Q: The target is a bacterial DUF4325 domain-containing protein: MRIELKKFGNNLSSRPAGKEAYLSARAYILPKDKNEKVEIDFTGVDVLTPSWADEFLTPIKKEFGDNLVLLPSNNVTIKSTLEFLEEIK

The starting antibody Fv is: VH: EVQLVQSGAEVKKPGASVKVSCKASGYTFTDYIMHWVRQAPGQGLEWIGYINPSNGKTTYRRKFQGRVTMTADTSTSTVYMELSSLRSEDTAVYYCARDVHPGLPIGMAYWGQGTLVTVSS VL: DVQVTQSPSSLSASVGDRVTITCRSSQSPLDLSPFLIPSWYLHKPGKAPQLLIYEASTRASGVPDRFSGSGSGTDFTLTISSLQPEDFATYYCQQTYGKILTFGQGTKVEIK

Co-folded model of the target and the binder:
Amino acid sequence: MRIELKKFGNNLSSRPAGKEAYLSARAYILPKDKNEKVEIDFTGVDVLTPSWADEFLTPIKKEFGDNLVLLPSNNVTIKSTLEFLEEIK
Amino acid sequence: EVQLVQSGAEVKKPGASVKVSCKASGYTFTDYIMHWVRQAPGQGLEWIGYINPSNGKTTYRRKFQGRVTMTADTSTSTVYMELSSLRSEDTAVYYCARDVHPGLPIGMAYWGQGTLVTVSS
Amino acid sequence: DVQVTQSPSSLSASVGDRVTITCRSSQSPLDLSPFLIPSWYLHKPGKAPQLLIYEASTRASGVPDRFSGSGSGTDFTLTISSLQPEDFATYYCQQTYGKILTFGQGTKVEIK
Repeated sequence: MRIELKKFGNNLSSRPAGKEAYLSARAYILPKDKNEKVEIDFTGVDVLTPSWADEFLTPIKKEFGDNLVLLPSNNVTIKSTLEFLEEIK
Repeated sequence: EVQLVQSGAEVKKPGASVKVSCKASGYTFTDYIMHWVRQAPGQGLEWIGYINPSNGKTTYRRKFQGRVTMTADTSTSTVYMELSSLRSEDTAVYYCARDVHPGLPIGMAYWGQGTLVTVSS
Repeated sequence: DVQVTQSPSSLSASVGDRVTITCRSSQSPLDLSPFLIPSWYLHKPGKAPQLLIYEASTRASGVPDRFSGSGSGTDFTLTISSLQPEDFATYYCQQTYGKILTFGQGTKVEIK
């Protein structure tokens, strides 16, 4: 399963928007089988903030563990946000 | 209502230590990171570091590494900042500030009233 | 350590003017990704600082619509679209790089 984050917008900011995106993904996108791989595609996303990413990615990581795969990005704000979350957690 | 109440003003001599307290109320104490910031007379704001009360993990600006210790007492919902080997340039108002986002150091939304620490010979 | 520089250091403006303050950071010499999520604060003498904007463009609760943040990379901007008498203050940006938060030197806004 591959999730294109650009479907939620190209400026992924704010905690409430991240929570809403997660609930939508949980209801309509995420596989019920927690052993299925979930790939996150950042293509087309201009901004990803830590609060949005924490509300969206953190619960998916809890549910899918090592089956959550974050695809690489050359976008500086995305790379920085992902490294920040990894370092704080 | 979120409130941060700090301990009172301190006067210290060079070489001493000071310990400032910050008692939190109106929220779940362990959910949010607590920052410490100071402002010396005529100067801008200077971030010192933060503590995560849920696990006691701290991060300090390199300038303060080795002189600052932050602790949290979850039973009293209180954060402490201790600064040792005081110098005259440590004279400042010290603020505690709670983060805006649970579990991350994003921005300082709620501030204590400030504690004046004066270091004089 | 990352250096954070605001421009201008001070300005004078009239009520109703559009005011723009910029915030620029240097790259860290440590092998940390450049991670710049600026927050903006208003500070008046004798009071604690007030958070205006966090994560570059998100207004804090209760902050009027005339305050907005924008920018990307190492260059960020706070805009006050129509300056009000209560906006006389010193403004600070704060950027995050790795786990370290760094304030700019401040911009004093004086109302004529």

A: Structures and binding changes alike are computed predictions, not laboratory measurements.

Q: Numbering runs sequentially along each chain, with H: and L: marking heavy and light chains and target residues unprefixed. H:Tyr50 grazes Ile88. Does H:Tyr50 to Asp make a better binder?

A: No, a far poorer one is predicted, with no reliable pose. A charge probably suits this hydrophobic edge less than a ring does.

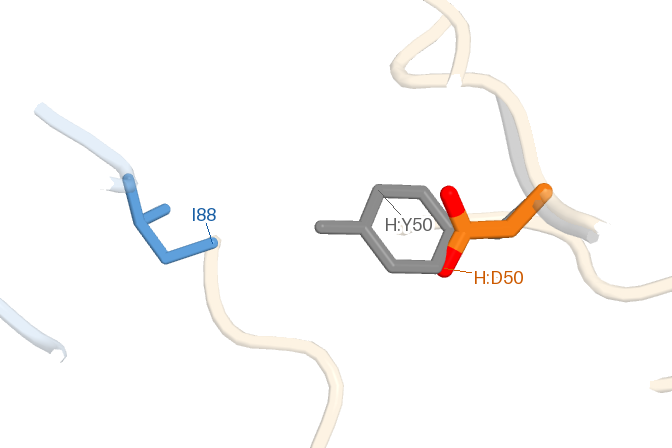
H:Tyr50 to Asp is overlaid on the earlier pose, with the old side chain gray, the new orange and target Ile88 blue. Here and below, any dashes link polar atoms that lie close in one sampled model; some don't hold up in repeat predictions, and the text doesn't count them.

Q: H:Pro102, in CDR-H3, rests against Arg15. Is H:Pro102 to Arg expected to increase affinity?

A: No, a decrease is expected, and the pose is uncertain. The arginines may repel, and losing proline may loosen the loop.

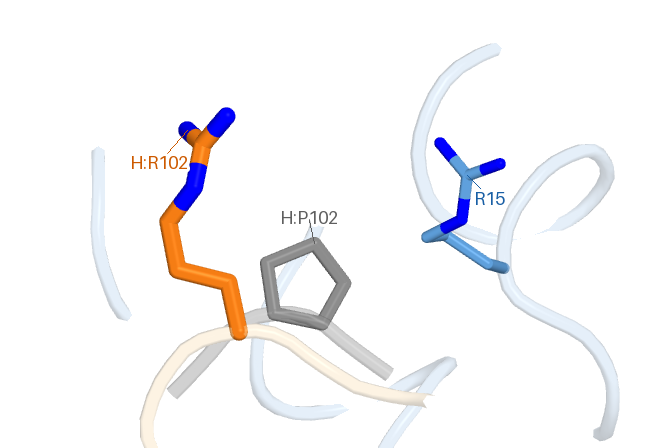
H:Pro102 to Arg is shown with target Arg15.

Q: H:Leu104 contacts Pro50, Asp54, Leu85 and Ile88. Does H:Leu104 to Gly gain or lose affinity?

A: It loses much of its predicted affinity and cannot be placed confidently. Removing the side chain likely leaves a hydrophobic gap.

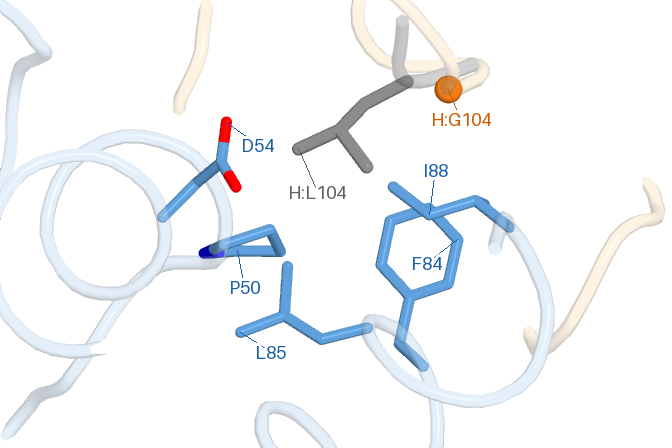
H:Leu104 to Gly is shown with target Pro50, Asp54, Phe84, Leu85 and Ile88.

Q: L:Glu55, in CDR-L2, hydrogen-bonds to Thr49 and Ser51, including the latter's backbone. How does L:Glu55 to Lys affect binding?

A: Very negatively in the prediction, leaving no dependable pose. Lysine cannot accept hydrogen bonds as glutamate does, which probably explains it.

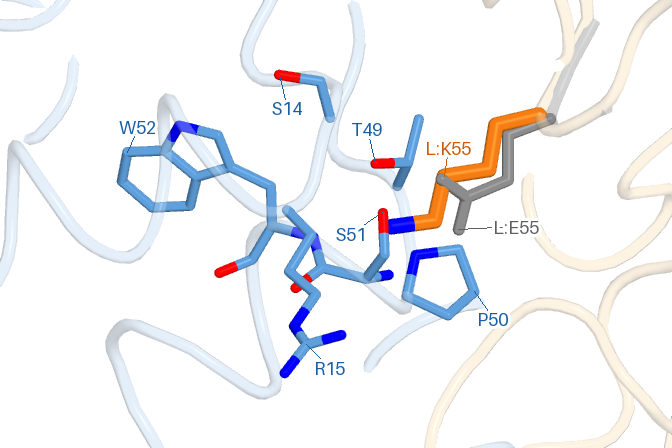
L:Glu55 to Lys is overlaid on the earlier pose near target Thr49, Pro50 and Ser51.

Q: In CDR-L1, L:Phe35 touches Ser80 and L:Ile37 touches Pro50. With L:Phe35 to Ser and L:Ile37 to Phe, is binding tightened or loosened?

A: Tightened, as modelled, making this mutant the best design so far. L:Ser35 only skims Ser80, while L:Phe37 spans Val47, Thr49, Pro50 and Thr77. Broader packing may help, though neither substitution can be credited alone.

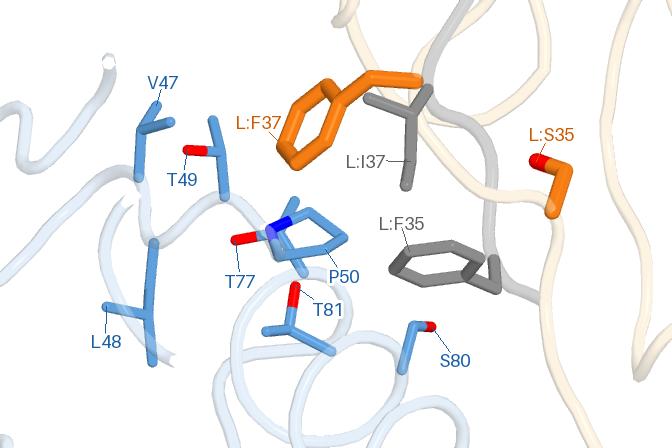
L:Phe35 to Ser and L:Ile37 to Phe are shown with target Val47, Thr49, Pro50, Thr77 and Ser80.

Q: In that design, H:His101 contacts Arg15 and Ser51 and hydrogen-bonds to Asp54. True or false: H:His101 to Glu would boost affinity.

A: True, predicted affinity rises sharply, and this becomes the best design so far. Glutamate still touches Ser51 and forms a salt bridge with Arg15, the likely source of the gain. Elsewhere, L:Ser33 gains a hydrogen bond to Glu83, while H:Leu104 loses Ile88 and L:Phe37 loses Thr77.

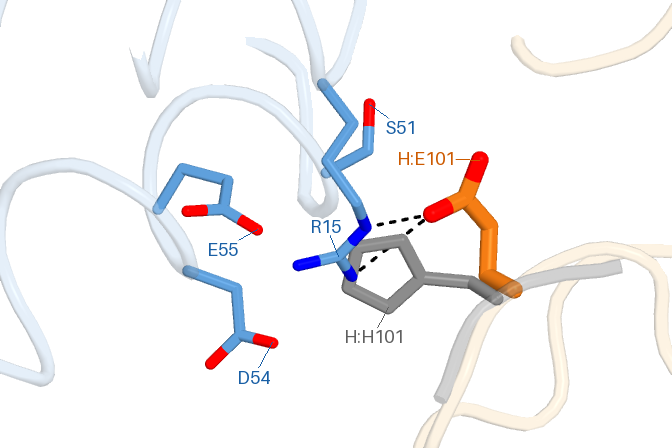
H:His101 to Glu is shown with target Arg15, Ser51 and Asp54.

Q: L:Leu32 makes no consistent contact, and L:Phe37 now rests on Pro50. Do L:Leu32 to Ile and L:Phe37 to Pro make a better binder?

A: No, a far poorer one is predicted. L:Ile32 remains disengaged, and L:Pro37 scarcely reaches Pro50 and Thr77. The loop loses hydrogen bonds to Ser80 and Glu83, and L:Leu36 trades Val76 for Phe84. Proline may distort it, but the two effects are not separated.

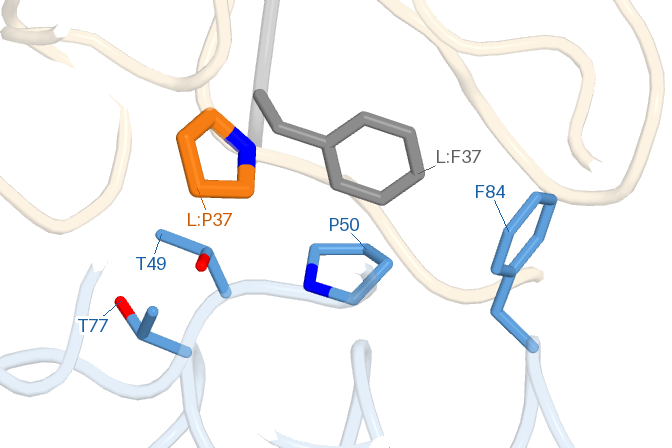
L:Phe37 to Pro is shown with target Thr49, Pro50, Thr77 and Phe84.

Q: H:Tyr50 brushes Ile88, and H:Pro105 lies against Phe84 and Ile88. Are H:Tyr50 to Trp and H:Pro105 to Arg expected to increase affinity?

A: No, a large decrease is expected, without a trustworthy pose. Charge on a hydrophobic patch, tryptophan's bulk or both could be responsible.

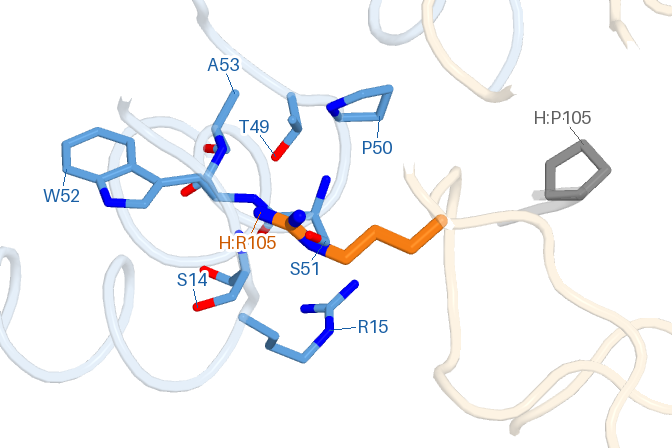
H:Pro105 to Arg is overlaid on the earlier pose with target Arg15, Pro50, Ser51 and Trp52.

Q: L:Leu36 sits against Val76, Thr77 and Ser80. Does L:Leu36 to Phe gain or lose affinity?

A: It loses heavily in the prediction, keeping only a glancing contact with Thr77. The ring is probably too bulky against this helix.

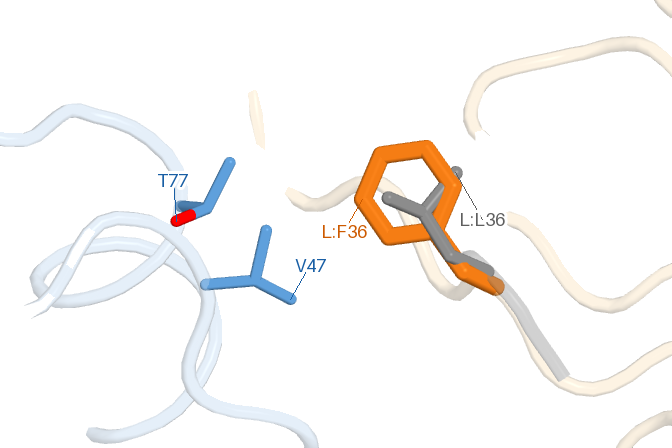
L:Leu36 to Phe is shown near target Val47 and Thr77, with the old binder overlaid on the new pose.

Q: L:Gly98, in CDR-L3, just reaches Phe84 and Glu87. How does L:Gly98 to Phe affect binding?

A: Negatively, as computed. The ring merely brushes Glu87. Contacts explain little here, though the loop may need glycine's flexibility.

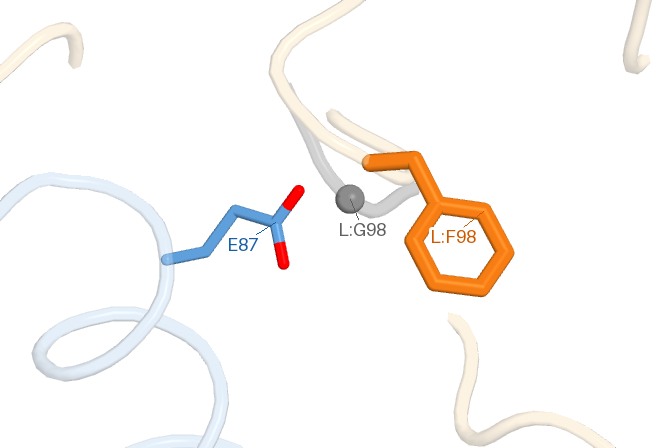
L:Gly98 to Phe is shown with target Glu87.

Q: L:Ser33 hydrogen-bonds to Glu83, while L:Glu55 touches Pro50 and hydrogen-bonds to Ser51. With L:Ser33 to Thr and L:Glu55 to Val, is binding tightened or loosened?

A: Greatly loosened, as modelled. L:Thr33 keeps the Glu83 bond and touches Ser80, but L:Val55 only contacts Thr49. Losing its bonds to Ser51 is a plausible, unisolated cause, even though H:Glu101 gains one there.

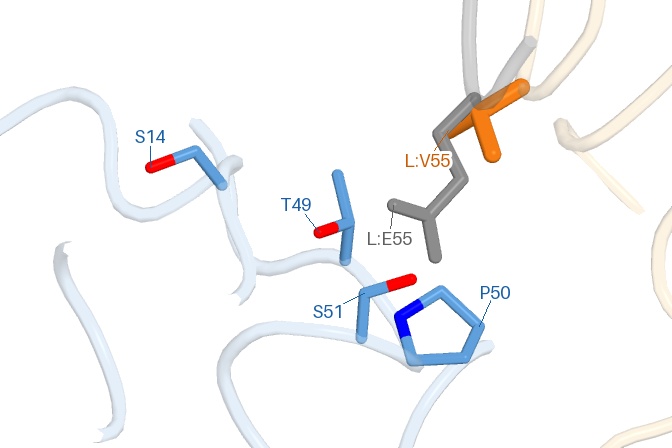
L:Glu55 to Val is shown with target Ser14, Thr49, Pro50 and Ser51.

Q: H:Ile106 bridges Pro50 and Phe84. True or false: H:Ile106 to Val would boost affinity.

A: False, predicted affinity goes down. Valine keeps Phe84 but seems too short to reach Pro50. L:Leu36 also loses Val76.

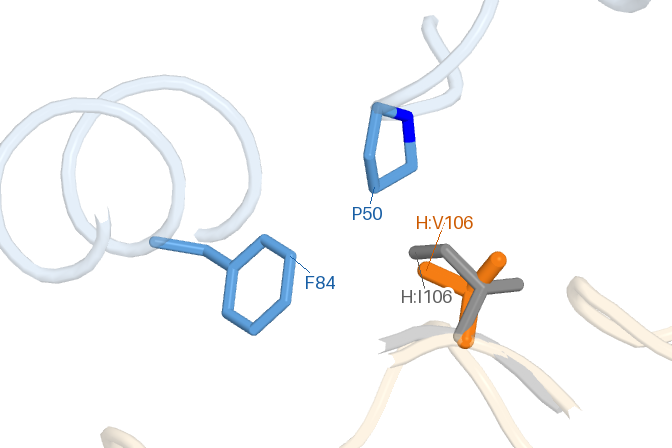
H:Ile106 to Val is shown with target Pro50 and Phe84.

Q: L:Phe37 leans on Pro50. Is the L:Phe37 to Leu mutant a better binder than the best design so far?

A: No, it is predicted to be far poorer. Leucine touches Thr49 instead, and the Val76 contact passes from L:Leu36 to L:Pro34. A flat aromatic face probably fits Pro50 better.

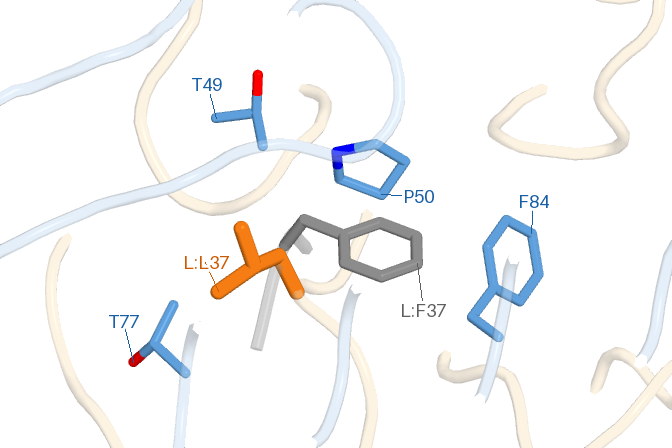
L:Phe37 to Leu is shown with target Thr49, Pro50, Thr77 and Phe84.

Q: L:Thr58 has no lasting contact, and L:Thr96 grazes Phe84. Are L:Thr58 to Ser and L:Thr96 to Ser expected to increase affinity?

A: No real change is expected, so neither is kept. Neither serine steadily contacts the target, and these conservative substitutions presumably remove little.

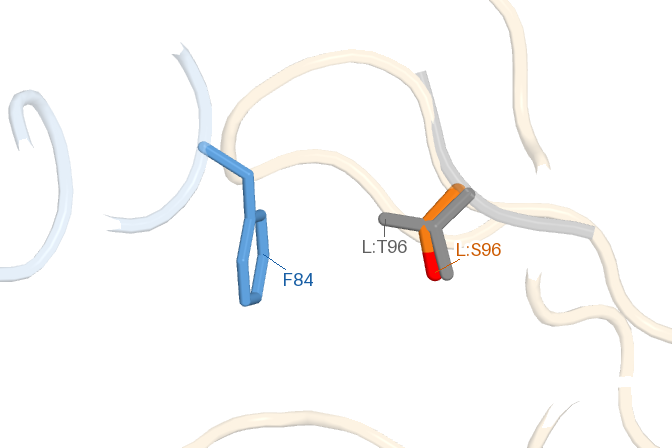
L:Thr96 to Ser is shown with target Phe84.

Q: L:Ser35 lightly touches Ser80. Does L:Ser35 to Leu gain or lose affinity?

A: It gains predicted affinity and is kept. Leucine settles against Pro50 and Phe84, and L:Phe37 regains Val47 and Thr77. It likely fills hydrophobic space that serine leaves open.

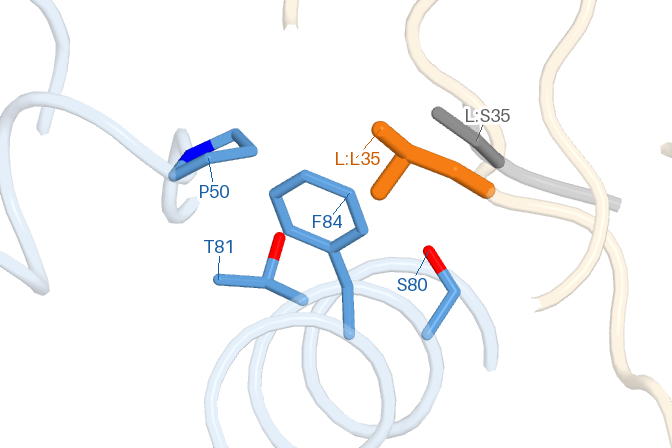
L:Ser35 to Leu is shown with target Pro50, Ser80, Thr81 and Phe84.

Q: Which design is best overall?

A: The one carrying H:His101 to Glu, L:Phe35 to Leu and L:Ile37 to Phe, predicted to bind far better than the start: VH: EVQLVQSGAEVKKPGASVKVSCKASGYTFTDYIMHWVRQAPGQGLEWIGYINPSNGKTTYRRKFQGRVTMTADTSTSTVYMELSSLRSEDTAVYYCARDVEPGLPIGMAYWGQGTLVTVSS VL: DVQVTQSPSSLSASVGDRVTITCRSSQSPLDLSPLLFPSWYLHKPGKAPQLLIYEASTRASGVPDRFSGSGSGTDFTLTISSLQPEDFATYYCQQTYGKILTFGQGTKVEIK

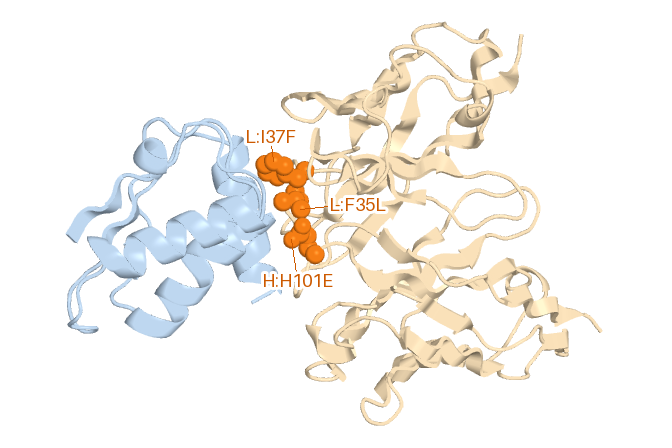
The final complex shows the target pale blue, the binder pale orange and side chains differing from the start as orange spheres.

Q: What does this target want from a binder?

A: The predictions favor closely fitted hydrophobic side chains over Pro50, Phe84 and their neighbors: H:Leu104, H:Pro105, H:Ile106, L:Leu35 and aromatic L:Phe37, with L:Leu36 against Val76, Thr77 and Ser80. Alongside these they favor two carboxylates, H:Glu101 pairing with Arg15 and L:Glu55 accepting hydrogen bonds from Ser51.

They disfavor positive charge in place of H:Pro102 or L:Glu55, aspartate in place of H:Tyr50, smaller replacements for H:Leu104, H:Ile106 or L:Phe37, and bulky rings in place of L:Leu36 or L:Gly98.